User: The target is Pcc1, an archaeal transcription factor. The site spans a target strand and the face of a helix, and the design is a 93-residue minibinder.

Target sequence: MIETVKVRIEVKEGKKILRALSDATSVDNRIAPEGIHIRETVNETLLFELFAKLESGKLSILTVKHTITDFLGHLRTAFEILQSISDMK

Starting binder: SVEEEIEEAIKGFSKSDKRSIKLLIDLAKDFLSENPDLIVKIPFEFKAKDIILNVHLFRGSSAAFKKFRREVLKELKASAKSKGGIRLLVIGV

Predicted complex (target, then binder):
Amino acid sequence: MIETVKVRIEVKEGKKILRALSDATSVDNRIAPEGIHIRETVNETLLFELFAKLESGKLSILTVKHTITDFLGHLRTAFEILQSISDMK
Amino acid sequence: SVEEEIEEAIKGFSKSDKRSIKLLIDLAKDFLSENPDLIVKIPFEFKAKDIILNVHLFRGSSAAFKKFRREVLKELKASAKSKGGIRLLVIGV
Repeated sequence: MIETVKVRIEVKEGKKILRALSDATSVDNRIAPEGIHIRETVNETLLFELFAKLESGKLSILTVKHTITDFLGHLRTAFEILQSISDMK
Repeated sequence: SVEEEIEEAIKGFSKSDKRSIKLLIDLAKDFLSENPDLIVKIPFEFKAKDIILNVHLFRGSSAAFKKFRREVLKELKASAKSKGGIRLLVIGV
């Protein structure tokens, strides 16, 4: 039985883009499901860290997958919008 | 093959746990492939009772991948000296 899962996702971009990406993704991190702990920091890179405790049996791996998918989806959407705006100029 | 490397790395896990690991690997693999401008690697750690599986998905040139794999393997050998069921899987995307 898997007891814990950790993931680290690091995004390298320019400072302005990183700030916009962080703003687009950080709101959802505040309401993480029970058993999931999320830390998002921005410095030279955007770092998303997720730690999931599966030991209790109350947290499903599908919930972990959906949480990661949501972050990645928001990240991709925000990046595509920022690139579209840049290309128009 | 990548599938064979995955199956070897997840030996000893239950059928349900193997499915869970593959689910997250596939998610990360697809994202790395579709978003080359955003992310070059995604490391996972799956901890079970007697096994700690580290999975590193990496996207980059063949030369960069070989260097990355070598560096990660060096870290694994150091960890193996401390004794434990530590496993490493490195996947190039």

How do they fit together?

Model: Every structure and outcome here is a computational prediction, with no experimental measurement behind it. The binder's first strand pairs with the target strand through backbone hydrogen bonds. Its second helix lies against the target helix and N-terminus, and the loop that follows reaches target L75 and F79.

User: What does L38Q do in that loop?

Model: It scores level with the start, which remains the incumbent. Binder L38 rests against target L75 and F79. Glutamine keeps F79 and trades L75 for E13, while nearby binder residues lose contacts with R76 and F79, apparently at little cost.

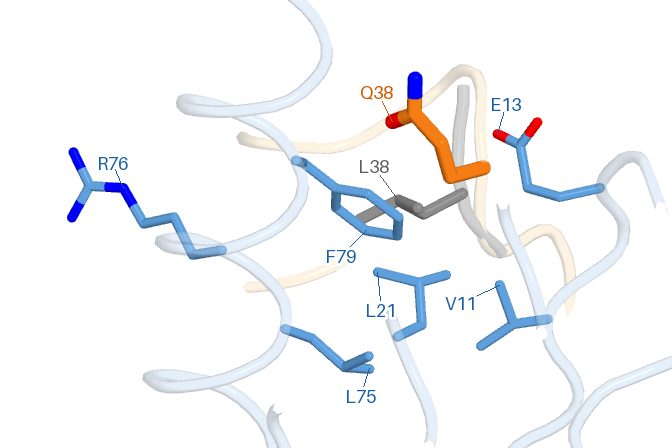
Binder L38Q near target E13, L75 and F79, with the old side chain gray, the new one orange and target residues blue. Here and below, any dashes link polar atoms that lie close in one sampled model; only those that persist from model to model count as bonds in the text.

User: And F31I, in the second helix?

Model: The variant scores about the same and is not kept. Binder F31 touches target L72 and R76, whereas the smaller isoleucine reaches only L72. The ring seems dispensable.

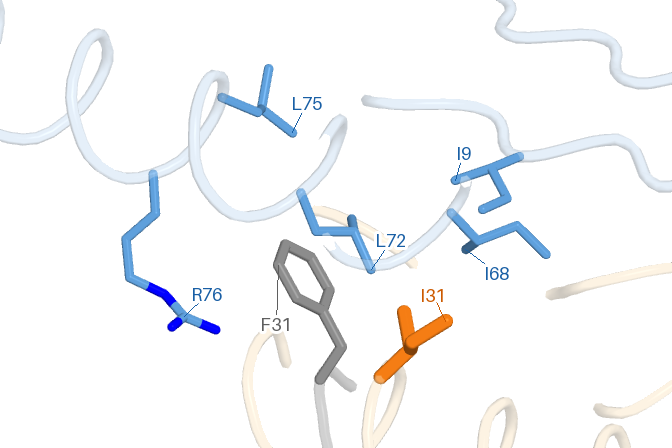
Binder F31I beside target L72 and R76.

User: What about L23M, in the same helix?

Model: It ties with the incumbent, which stays. Methionine keeps leucine's contact with target K65 and adds L62, with no evident benefit.

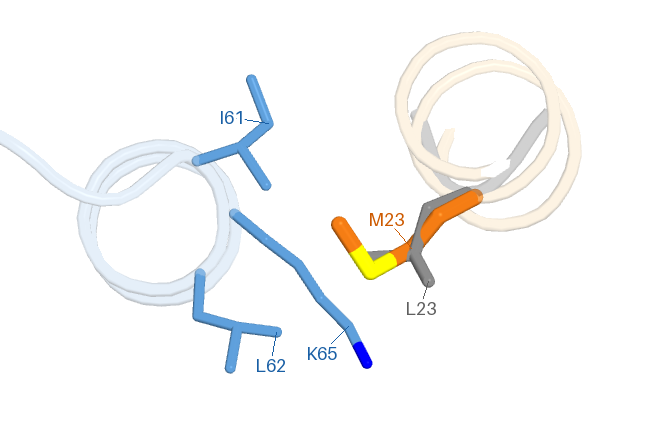
Binder L23M beside target L62 and K65.

User: How does L38P fare?

Model: It scores on a par with the incumbent and is set aside. Proline gives up target L75, keeps F79, and meets V11 and E13. This loop position appears to tolerate a constrained backbone.

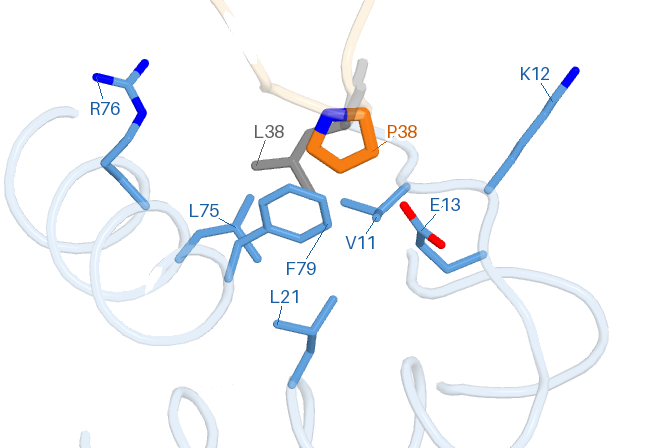
Binder L38P near target V11, E13, L75 and F79.

User: What if L24M and F31Y come together?

Model: The pair scores level, so neither is carried forward. On the binder helix, M24 adds target I61 to the existing K65 contact, while Y31 holds L72 but loses R76.

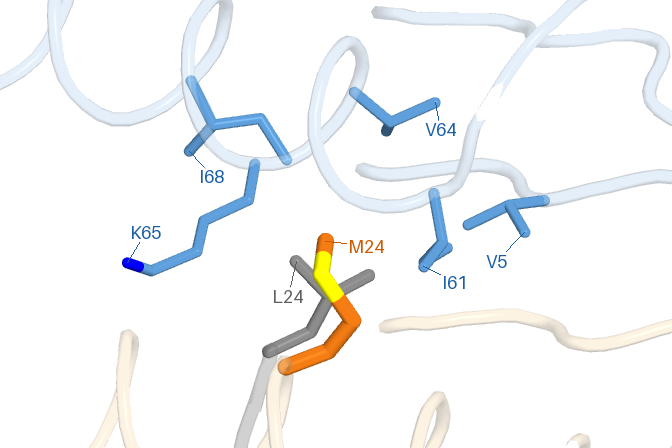
Binder L24M beside target I61 and K65.

User: And E45I in the first strand, with K49M just beyond it?

Model: This variant scores far below the incumbent. Binder E45 makes a backbone hydrogen bond with target K6, and K49 only grazes M1 and E3. The variant has no reliable predicted placement, so contacts cannot explain the drop or single out either substitution.

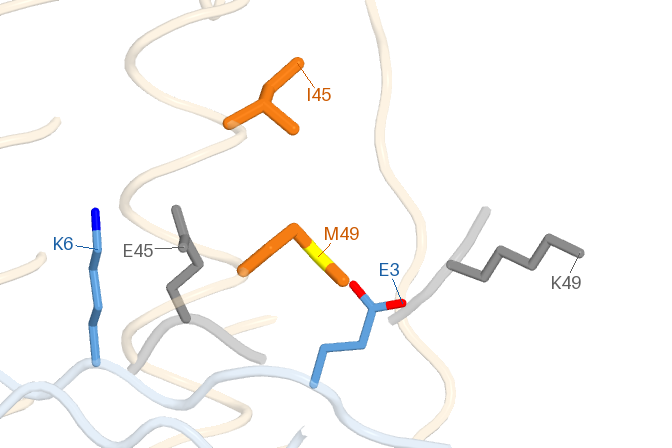
Binder E45I and K49M overlaid on the earlier pose, near target E3 and K6.

User: What about F44Q with F46I?

Model: Together they score far below the incumbent. The two strand phenylalanines cover target V7 and V5, respectively, and without them the binder's position is uncertain. Losing large hydrophobic side chains beside the paired strands is a plausible cause.

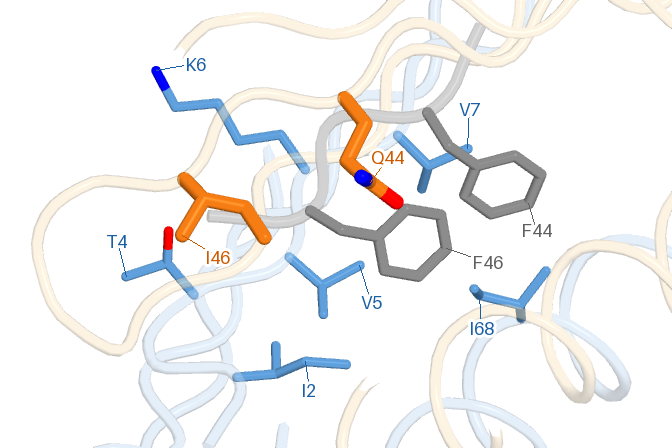
Binder F44Q and F46I overlaid on the earlier pose, near target V5 and V7.

User: And F46Y alone?

Model: It also scores far below, with no dependable docked structure. Tyrosine adds just a hydroxyl to the ring that meets target V5, suggesting that this spot lacks room or a partner for a polar group.

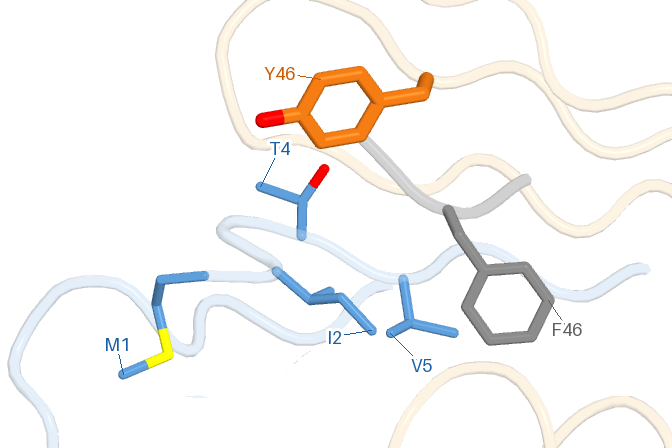
Binder F46Y overlaid on the earlier pose, near target I2 and V5.

User: What does E34L do, at the end of the second helix?

Model: It scores above the start and becomes the incumbent. Binder E34 forms a salt bridge with target R76. Leucine has no persistent target contact, and binder F31 loses R76 too, so the contacts do not explain the gain. An effect on the binder's own helix or loop is possible.

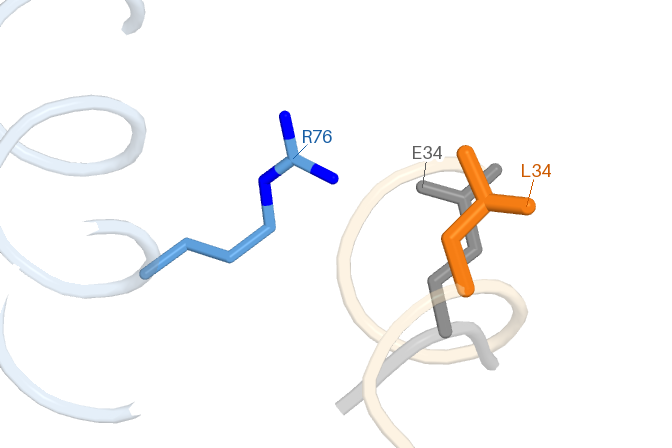
Binder E34L beside target R76.

User: On that background, how about L27W with K47H?

Model: The variant scores far below the new incumbent. In the helix, L27 touches target I68, while tryptophan also reaches K65 and L72 and hydrogen-bonds to T69. But the binder shifts: position 47 loses its backbone bonds to target E3 and T4, binder K49 pairs with E3 instead, and binder D50 approaches that like charge. The disturbed pairing may outweigh the added packing, though either substitution could be responsible.

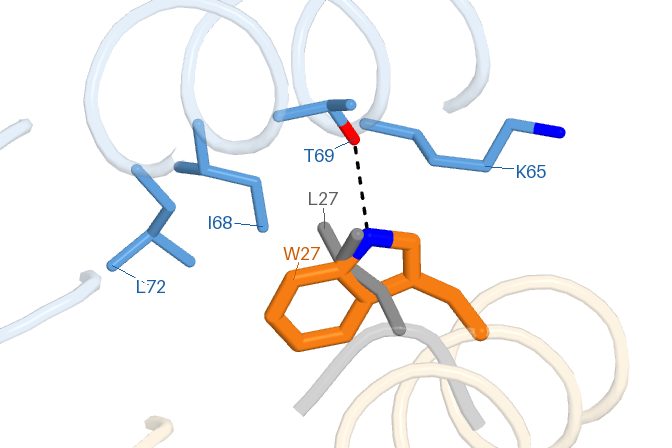
Binder L27W among target K65, I68, T69 and L72.

User: What happens with I39K, in the loop?

Model: It scores far below the incumbent. There, binder I39 lies against target K12 and shares a backbone hydrogen bond with it, having touched I9, V11 and L75 in the starting design. The lysine variant cannot be placed reliably, leaving the cause unclear.

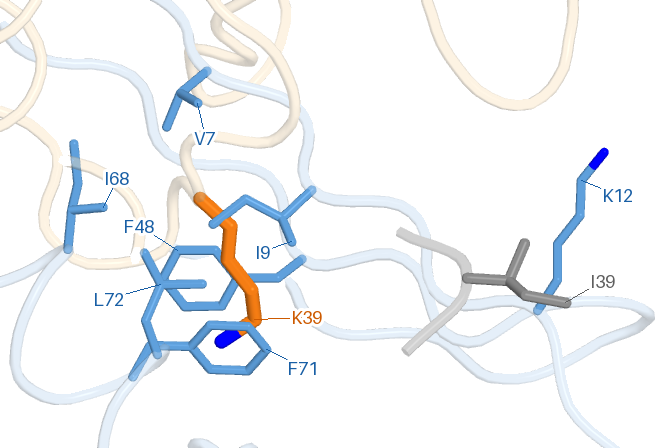
Binder I39K overlaid on the earlier pose, near target I9, K12 and L72.

User: And D17L with L38Y?

Model: That pair scores far below the incumbent. Binder D17, in the second helix, hydrogen-bonds to the backbone of target M1 and I2. Leucine's side chain cannot, and although it still touches I2, binder F13 and I21 no longer do. Y38 exchanges target L75 for V11 and E13, as the tolerated proline does. That casts suspicion on D17L without isolating it.

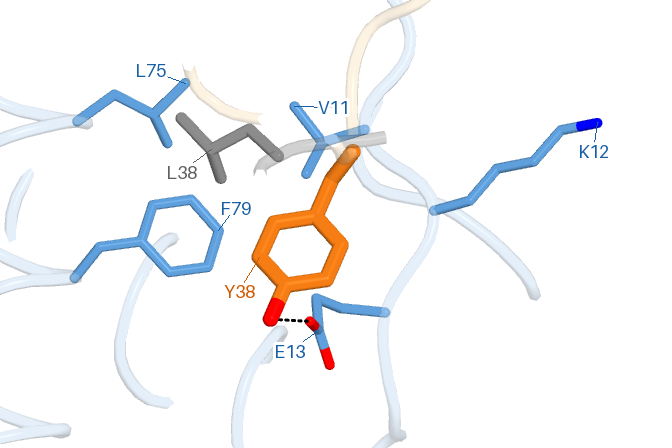
Binder L38Y near target V11, E13, L75 and F79.

User: How do D37E and K47N fare together?

Model: They score far below the incumbent. Binder loop position 37 loses target F79, and position 47 loses its pairing with E3 and T4. The binder shifts, and its K49 again takes over E3. Both variants altering K47 show this slip, hinting that lysine helps align the strands, although each carries another substitution.

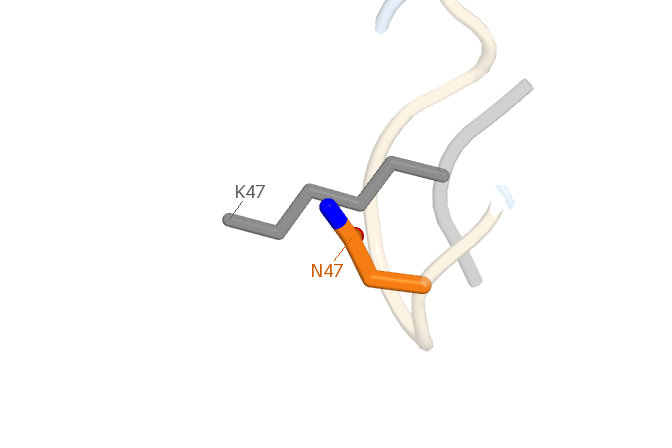
Binder K47N, with the old binder overlaid on the new pose and no target residue close enough to draw.

User: What about K41R in the loop, with E45W?

Model: This one scores below the incumbent. Both positions keep their backbone bonds, to target E10 and K6 respectively. Arginine adds a salt bridge to E10 but sits near the positive target K12, and tryptophan extends the packing from K6 to R8. Repulsion, or removing an acid beside those basic residues, might account for the decline.

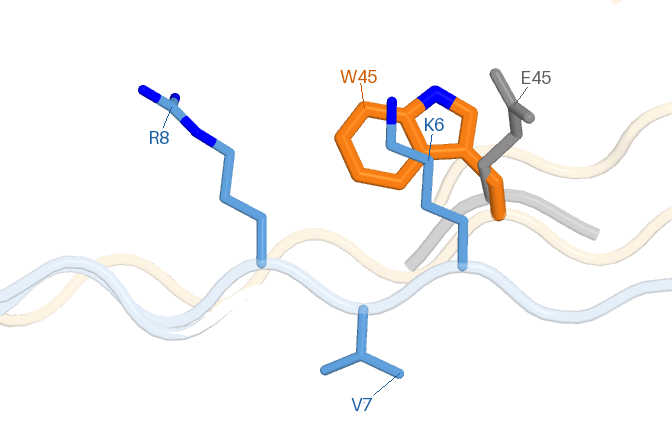
Binder E45W beside target K6, V7 and R8.

User: And D17N with S20I?

Model: The variant scores far below the incumbent. On the binder helix, I20 keeps target I61 and adds L62. N17 still touches I2 but loses M1 and the hydrogen bonds to both. Aspartate's charge may suit the target's N-terminus, though S20I could also contribute.

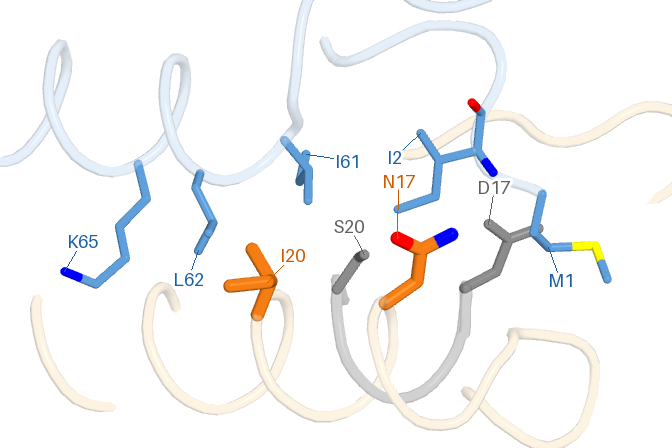
Binder D17N and S20I near target M1, I2, I61 and L62.

User: What does I39K do alongside A48V, in the first strand?

Model: The pair scores above the incumbent and replaces it. Binder A48 only skims the target's first residues, whereas valine settles against I2. K39 keeps the backbone bond and packing with target K12, and adds packing and a hydrogen bond involving backbone at E13. Binder K47 also gains a salt bridge to target E3. Since I39K alone scores far below the same incumbent, A48V makes the difference, perhaps by securing the strand's end. Whether lysine helps is unknown without A48V alone.

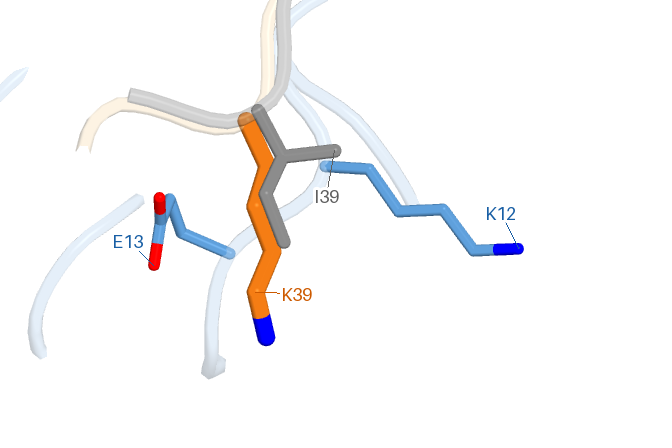
Binder I39K beside target K12 and E13.

User: Which design is best overall?

Model: The one carrying E34L, I39K and A48V, which scores above the start and has a confidently predicted interface.

Final binder: SVEEEIEEAIKGFSKSDKRSIKLLIDLAKDFLSLNPDLKVKIPFEFKVKDIILNVHLFRGSSAAFKKFRREVLKELKASAKSKGGIRLLVIGV

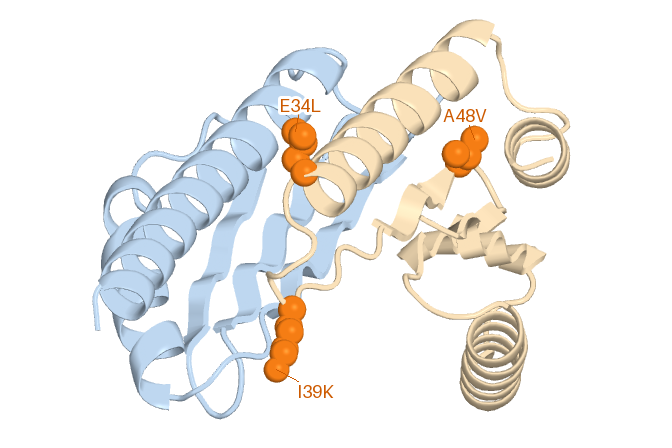
The final complex, with the target pale blue, the binder pale orange and side chains changed from the start as orange spheres.

User: What does this target want from a binder?

Model: The predictions favor backbone pairing along target E3 to K12, supported by hydrophobic side chains: binder F44 on target V7, F46 on V5 and V48 on I2. They also favor keeping binder D17 at the target's N-terminus, E45 beside K6 and K47 beside E3, although that evidence comes from paired substitutions.

Along the target helix, binder L24, L27 and F31 supply nonpolar cover for I61, I68 and L72. Binder positions 23, 24, 31 and 38 tolerate some change, and leucine is preferred to glutamate at 34. The predictions disfavor tyrosine at 46, lysine at 39 without V48, and extra packing that comes with slipped strands or lost hydrogen bonds at the target's N-terminus.